User: A tryptophan stands out among the many methionines at this site on a DUF1428 domain-containing protein. How does this nanobody meet that surface?

Target: MAAYIDGFVIAVPKKNVETYRKIAKVASKVWMDAGALQYIEAVGDDLATNHGTPFTKLARTKPTETVVFSYVVYKSRAHRDRVNAKVMKDKRMLKLMEAPMPFDGKRMSMGGFKIIVKA

Starting nanobody: QVQLVESGGGMVQPGGSLRLSCAASGFTSSDDYLSWVRRAPGKGPEWVSTIYGGTGSISYADSVKGRFTISRDNAKNTLYLQMNSLKPEDTALYYCARFPPYFYLGAKAHWGQGTQVTVSS

A model of the two together, with the target as the first chain:
């Protein structure tokens, strides 16, 4: 059923995490109302590693920032496109977009992924 | 850097017409949604119309269907909104906006400064 994910890696100032959570709660309702299958926001907890590239390096965090890892799950690429079209028309999202975001959007990584394994 | 500049607003009597323009610089439009959003005095934002830059698919809010036409001139990198049969309730500050197809929390959304449309006798 689920076959597609939008994924996000975001450097968020630690002092702004609560503001981010409040905004994300509104956004989650908009995506779910528009038909998304799942909406997840997760803040970094155990990000130090000597193996591979840490998320903090990937996200280019400053010492005062943490990483938020987020994803939205859809039935297909086409379903994702239909959900996103509904979201961008939603008055709640339009209102959120009038205010500055609590993070630097230029350093946000985002993209769409096909699910290749589901357990 | 992306810049969006709206123009074409003004005062008009009910039943009149206006054509809004949004000149864009510094962005590609292949996958982005290009939208008109308006804000009436004392009200929140209201979506008006969207054109998908890649395919040209078009949508309108029910309140403007049949009266407003969105279009794009790719050679001039300009978005238009033809507004006919204007009503007093169309009075608002009109913004153009560029959204990525899977934007998140307003990140990488770009807005213009807005152009005022006033419809009154």
């Amino acid at each position: 059923m689920a076959a597609y994910i939008d994924g996000f890696v975001i450097a968020v100032p630690k002092k702004n995490v609560e503001t981010y959570r409040k905004i994300a709660k509104v956004a989650s309702k908009v995506w779910m109302d528009a038909g998304a299958l799942q909406y997840i926001e997760a803040v970094g907890d155990d990000l130090a590693t000597n193996h591979g590239t840490p998320f903090t390096k990937l996200a280019r965090t400053k010492p005062t920032e943490t990483v938020v890892f987020s994803y939205v799950v859809y039935k297909s690429r086409a379903h994702r496109d239909r959900v996103n079209a509904k979201v961008m028309k939603d008055k709640r999202m339009l209102k959120l977009m009038e205010a500055p975001m609590p993070f630097d959007g230029k350093r946000m990584s985002m993209g769409g992924f096909k699910i290749i394994v589901k357990a | 850097q992306v810049q969006l500049v709206e123009s074409g607003g003004g005062m008009v009597q009910p039943g009149g017409s206006l054509r809004l323009s949004c000149a864009a610089s510094g962005f590609t439009s292949s996958d982005d949604y290009l939208s008109w959003v308006r804000r009436a005095p004392g009200k929140g934002p209201e979506w008006v119309s969207t054109i998908y830059g890649g395919t040209g698919s078009i949508s309108y809010a029910d309140s403007v269907k049949g009266r407003f036409t969105i279009s794009r001139d790719n050679a001039k990198n300009t978005l238009y909104l033809q507004m006919n049969s204007l009503k007093p309730e169309d009075t608002a500050l009109y913004y153009c906006a560029r959204f990525p197809p899977y934007f998140y929390l307003g990140a990488k959304a770009h807005w213009g400064q807005g152009t005022q449309v006033t419809v009154s006798s």

Model: The target's tryptophan, W31, lies in a pocket with F8, I10, Y39 and E41, and the binder's CDR3 loop places Y104 there. Binder F99 and F103 rest against a helical patch around target M88 and M97, while framework residues cover target K89, L94 and E98. Numbering is sequential along each chain and follows no antibody scheme. All structures here are predictions, and binding changes are a model's assessment of them rather than measurements. Each variant is compared with the reference, the best design so far.

User: What does P100M/F103Y in CDR3 do?

Model: It scores level with the start, which remains the reference. Binder P100 has no steady contact, and methionine only grazes target M88. Binder F103 packs against target V87, M88, M93 and M97, whereas tyrosine just brushes W31 and M88. A hydroxyl may suit that greasy patch poorly, but the pair shows no net cost.

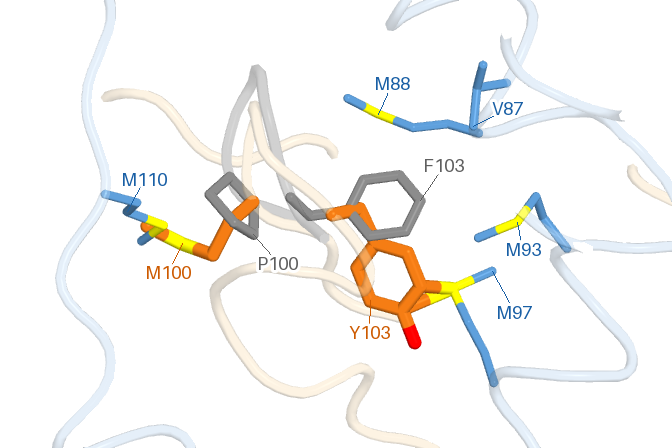
P100M/F103Y, with old side chains in gray, new ones in orange, and target residues including V87, M88, M93 and M97 in blue. Here and below, any dashes link polar atoms that lie close in one sampled model; only those that persist from model to model count as bonds in the text.

User: And T50K/Y102K?

Model: The pair is predicted to destabilize the complex severely and is dropped. In the reference, T50 in CDR2 lightly touches target M88, and Y102 in CDR3 lies against target R80, M110 and G111. Lysine could be unwelcome beside a methionine or a positive arginine, but the variant cannot be placed reliably on the target, and neither replacement can be singled out.

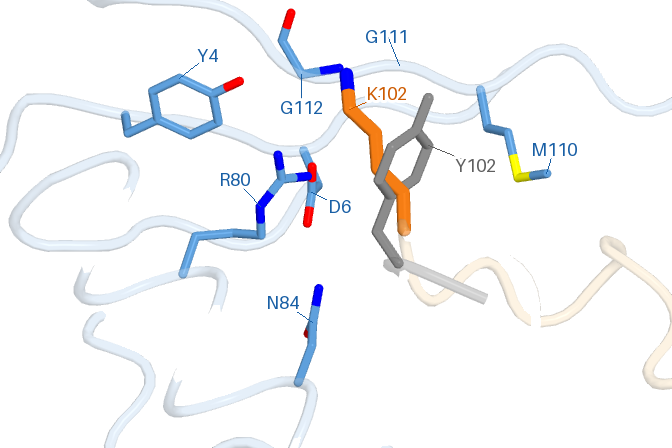
Y102K, overlaid on the reference pose, near target D6, R80, M110 and G111.

User: What about G106A in CDR3?

Model: It is computed to be neutral, so glycine stays. The added methyl turns a glancing touch on target M97 and M101 into packing. Meanwhile binder F103 leaves target M97, and binder Y104 loses hydrogen bonds to target Y20 and Y39, so gains and losses may cancel.

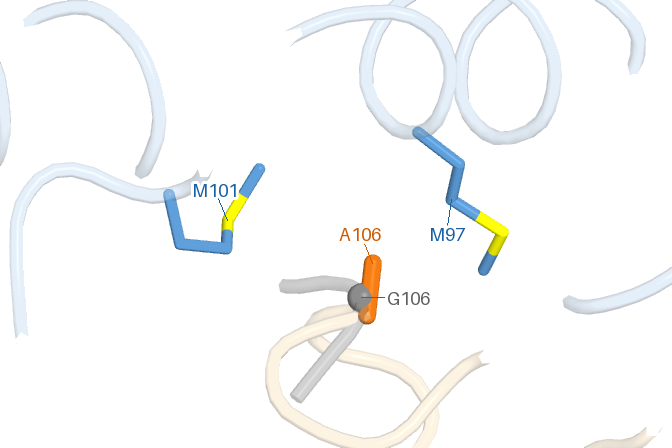
G106A beside target M97 and M101.

User: How does Y52M/G54R in CDR2 fare?

Model: It scores above the reference and takes its place. Neither original residue holds a steady contact. Now M52 packs against target A85, and R54 forms a salt bridge with target D81, although it also approaches the positive R77. Binder Y33 gains a hydrogen bond to the backbone of D81. Engaging more of this helix plausibly helps, though the credit belongs to the pair.

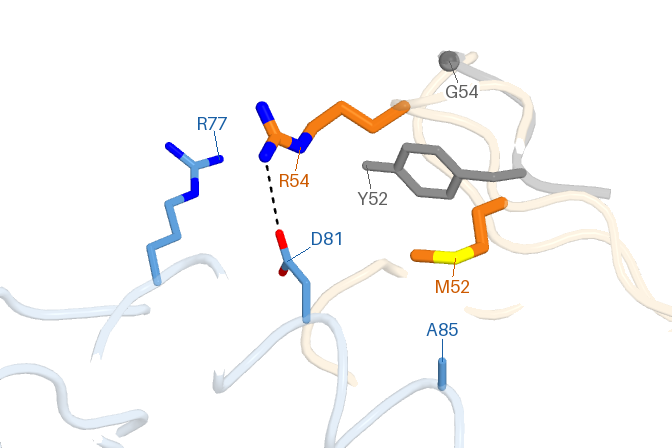
Y52M/G54R with target R77, D81 and A85.

User: What happens with T50Y/A107Y?

Model: Predicted stability hardly moves, and the reference stands. Binder Y50 reaches target M88 and K89, where threonine only grazes M88. In CDR3, alanine's packing on target M108 gives way to a faint touch of Y107 on M97. The salt bridge from binder R54 also disappears, as does the contact of binder Y102 with target G111.

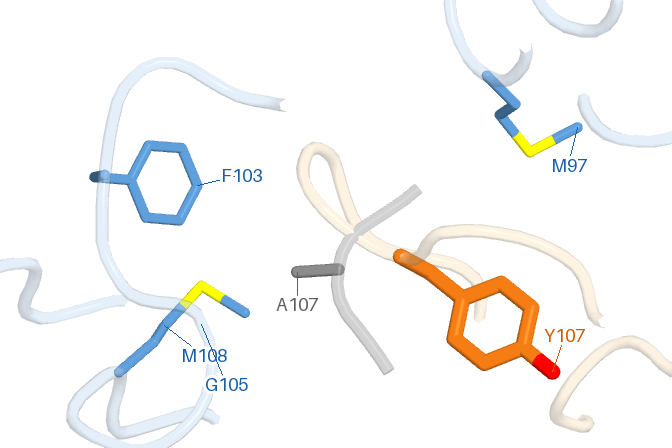
A107Y among target M97, F103, G105 and M108.

User: And A107Y alone?

Model: It also scores about even and is not kept. Here tyrosine rests on target M108 just as alanine does, suggesting that the position has room for a ring but little use for one.

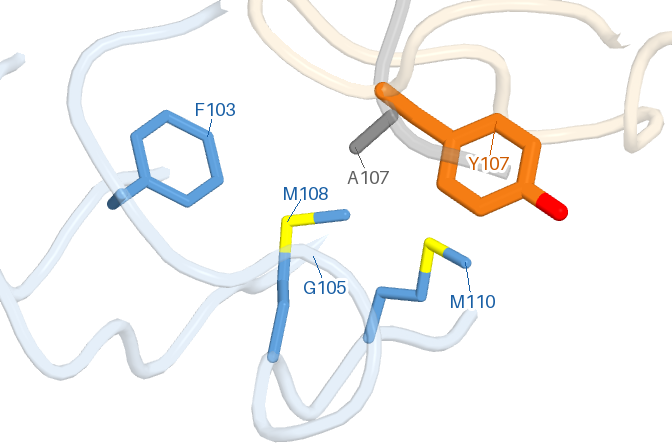
A107Y near target F103, G105, M108 and M110.

User: What does L105I/K108N in CDR3 change?

Model: The pair is computed to be neither favorable nor unfavorable, leaving the reference in place. Binder residue 105 moves from target I23 to Y20, W31 and M93, while N108 gives up lysine's contact with target M110. Binder Y104 gains a hydrogen bond to target S70, but polar links to target D81 and N84 are lost. This looks like an even trade.

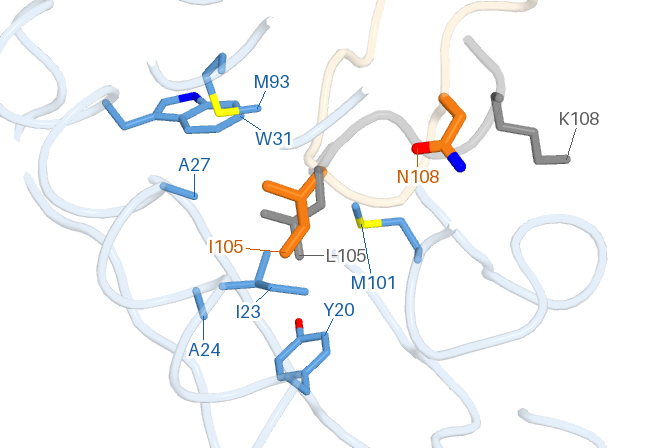
L105I/K108N with target Y20, I23, W31 and M93.

User: How about Y102L/Y104V?

Model: That variant scores below the reference and is set aside. Binder L102 keeps target M110 but loses G111. Binder Y104 packs against target F8, I10, W31 and Y39 and hydrogen-bonds to Y20, Y39 and E41, whereas the short, nonpolar valine retains only F8. An underfilled pocket is a likely cause, although this pair alone cannot establish it.

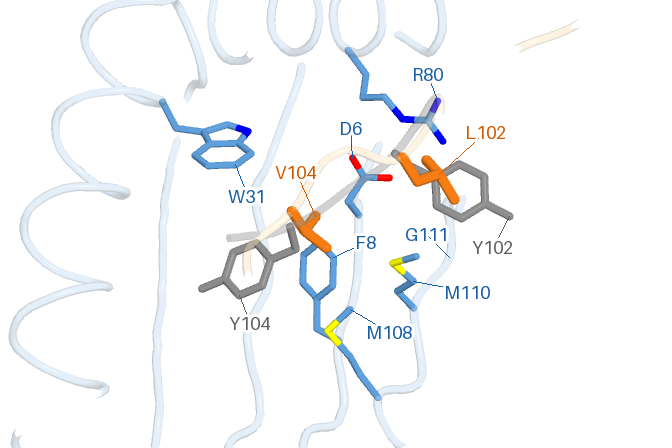
Y102L/Y104V with target F8, W31, M110 and G111.

User: What does Y102Q do?

Model: It is predicted to leave stability about the same, so it is not carried forward. Glutamine preserves the contacts with target M110 and G111 and adds D6. These strand residues apparently do not require an aromatic partner.

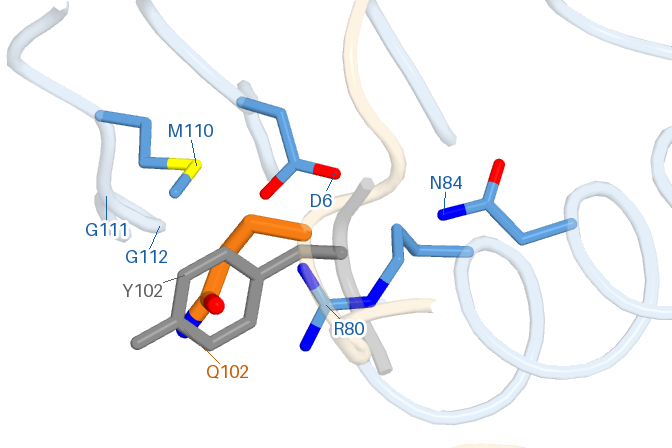
Y102Q beside target D6, R80, M110 and G111.

User: And S35T in CDR1?

Model: The variant scores on a par with the reference, which stays. Threonine's extra methyl firms up a faint contact with target M88, and binder T50 settles against the same residue. Other binder side chains already cover M88, so more packing there may add little.

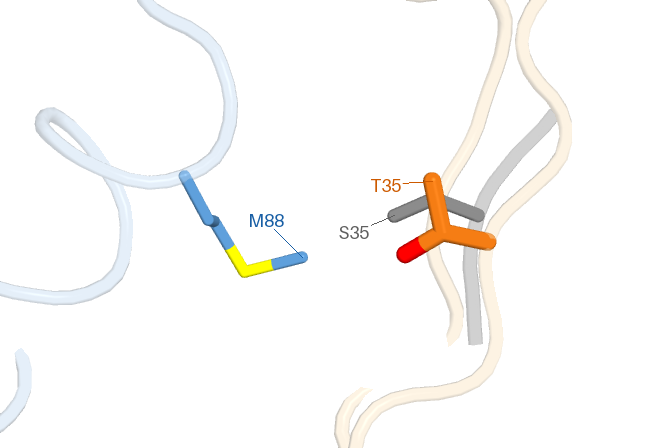
S35T next to target M88.

User: What about F103W/K108G in CDR3?

Model: This pair is predicted to stabilize the complex greatly, and it becomes the reference. Binder F103 touches target M88 and M97 in the outgoing reference, and the larger tryptophan spans V87 and M93 as well. G108 loses lysine's contact with target M110. Nearby, binder Y102 gains a hydrogen bond to target R80, while binder Y104 and L105 pick up target M108 and F103, respectively. Hydrogen bonds to target D81 and N84 drop out. A broad indole nestled among flexible methionines is an appealing explanation, but glycine may also help the loop settle, and their contributions are not separated.

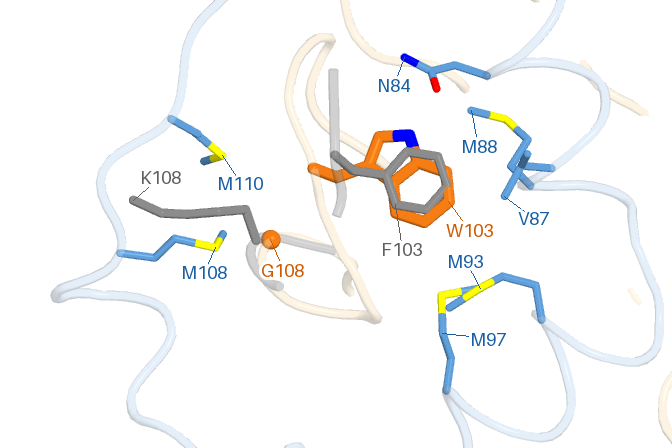
F103W/K108G with target V87, M88, M93, M97 and M110.

User: How does Y102L fare by itself?

Model: It is computed to be favorable and joins the reference. Leucine gives up the hydrogen bond to target R80, still packs against R80, M110 and G111, and adds D6 and F8. Binder W103 now reaches target W31, and the backbone of binder P101 regains its hydrogen bond to target N84. The compact, branched side chain may seat the loop better against the strands. This also points to valine as the trouble in Y102L/Y104V, though the background differs.

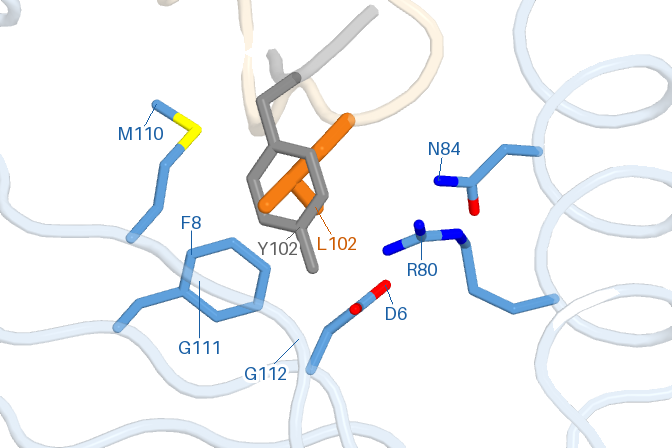
Y102L among target D6, F8, R80, M110 and G111.

User: What comes of W103F/Y104L?

Model: It scores below the reference and is not kept. Binder F103 holds target W31, V87 and M88 and adds N84, but lacks tryptophan's reach to M93 and M97. Binder L104 stays against target F8, W31 and Y39 while losing I10, M108 and the hydrogen bonds to Y39 and E41. Either smaller side chain could account for the decline.

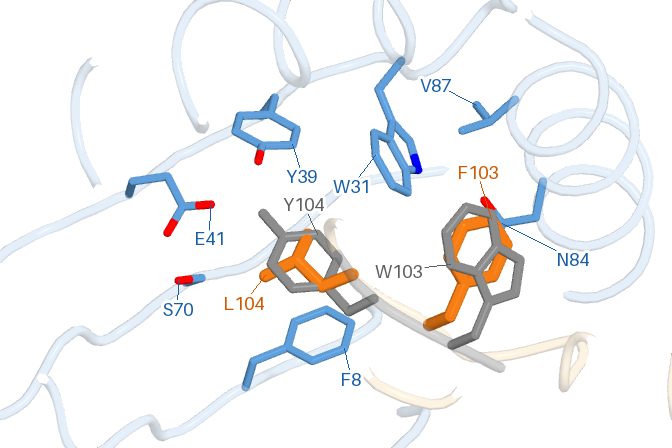
W103F/Y104L with target F8, W31, Y39, E41 and V87.

User: And Y104F, which removes only a hydroxyl?

Model: The replacement is computed to be strongly unfavorable, so tyrosine stays. Phenylalanine keeps the ring's packing partners but cannot hydrogen-bond to target Y39 or E41, and binder L102 slips off target F8. The ring now lies against E41, perhaps shielding a carboxylate from water without offering it a partner. Since the bond to Y39 vanishes harmlessly in G106A, E41 may matter more. The contacts do not clearly explain why this costs more than W103F/Y104L.

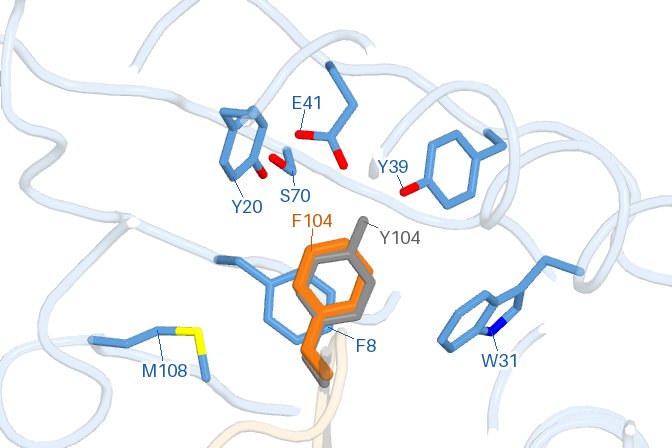
Y104F surrounded by target F8, W31, Y39, E41 and M108.

User: What does F99S do, at the start of CDR3?

Model: It scores far below the reference and is discarded. Phenylalanine bridges target M88 and M97, while serine scarcely reaches M88. Binder Y33 also comes off M88, though it gains a hydrogen bond to the backbone of target D81. A small polar side chain probably leaves these methionines poorly covered.

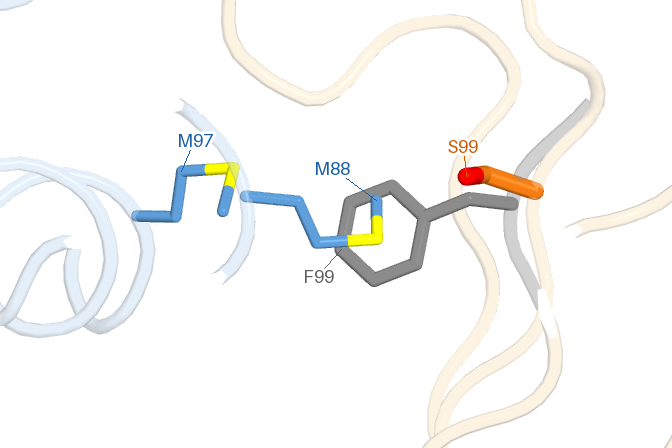
F99S beside target M88 and M97.

User: How about Y104P?

Model: Proline is predicted to destabilize the complex sharply, and the reference holds. Of tyrosine's target partners only F8 and M108 remain, with no hydrogen bonds. Binder L102 loses target D6 and F8, and binder P101 loses its bond to target N84. Proline likely both vacates the pocket and distorts the loop, outweighing new packing by binder L105 and A107.

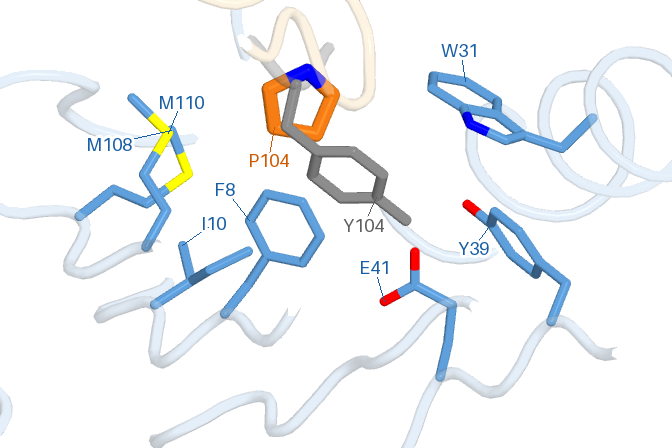
Y104P with target F8, I10, W31, Y39, E41 and M108.

User: And S59W/W103S?

Model: Together they are computed to be highly unfavorable, and neither is kept. In CDR2, W59 trades serine's hydrogen bond to target K89 for packing on A85. In CDR3, S103 makes no lasting contact where tryptophan covers target W31, V87, M88, M93 and M97, and binder L102 loses target D6 and F8. Uncovering that hydrophobic patch is a plausible cause, consistent with the other variants at 103, but S59W may share the cost.

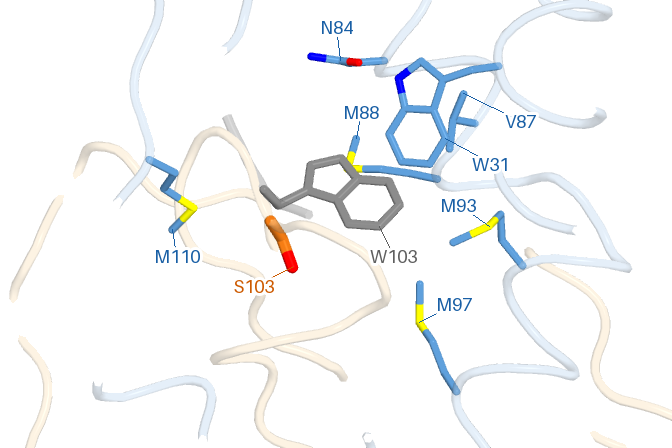
W103S facing target W31, V87, M88, M93 and M97.

User: What happens with G106E?

Model: It scores far below the reference, so glycine remains. Glutamate packs against target M108, whereas glycine just brushes M97. Hydrogen bonds from binder S59, P101 and Y104 to target K89, N84 and Y39, respectively, are lost, suggesting that the binder shifts. Alanine is tolerated here in the starting design, so the likelier problem is size or charge in nonpolar surroundings.

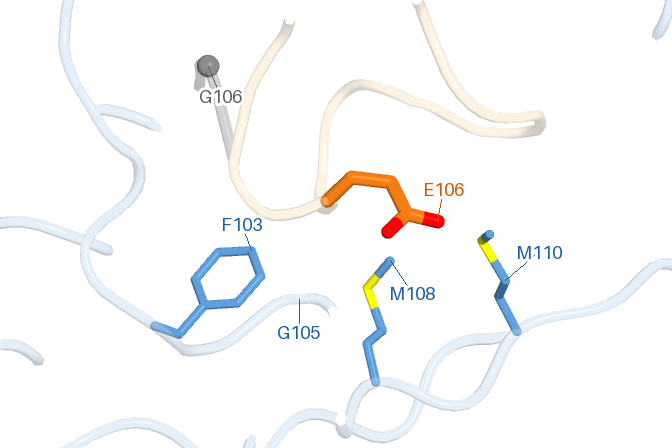
G106E, with the reference binder overlaid on the variant's pose, near target F103, G105, M108 and M110.

User: Which design ranks highest overall?

Model: The one carrying Y52M/G54R/Y102L/F103W/K108G. It scores far above the start, and its interface is predicted with confidence.

Its sequence: QVQLVESGGGMVQPGGSLRLSCAASGFTSSDDYLSWVRRAPGKGPEWVSTIMGRTGSISYADSVKGRFTISRDNAKNTLYLQMNSLKPEDTALYYCARFPPLWYLGAGAHWGQGTQVTVSS

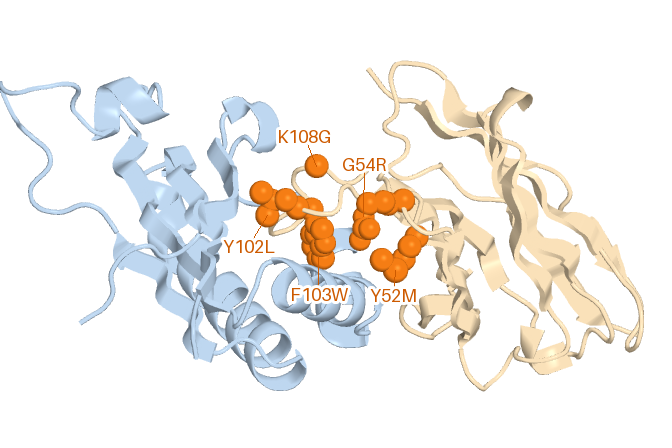
The whole complex, with the target in pale blue, the binder in pale orange and side chains that differ from the start as orange spheres.

User: So what does this target want from a binder?

Model: The predictions favor a largely hydrophobic CDR3 with a well-placed hydroxyl. Binder position 104 calls for tyrosine, whose ring fills the pocket by target W31 while its hydroxyl reaches E41 and Y39. Large aromatics, binder F99 and W103, suit the methionine-rich helical patch. Leucine does best at binder 102, against the strands, and 106 is best kept small. Binder G108 is favored only as tested alongside W103.

Around that core, binder Y33, V37, P45, W47, T50 and W111 cover the helices, R39 pairs with target E98, and S59 hydrogen-bonds to target K89. Binder M52 and R54 are favorable together, although neither keeps a steady contact in the top design. Extra bulk at binder 35, 50 or 107 brings no computed benefit. The predictions argue against removing the hydroxyl or ring at 104, shrinking 99 or 103 to serine, placing glutamate at 106, or putting lysines at both 50 and 102.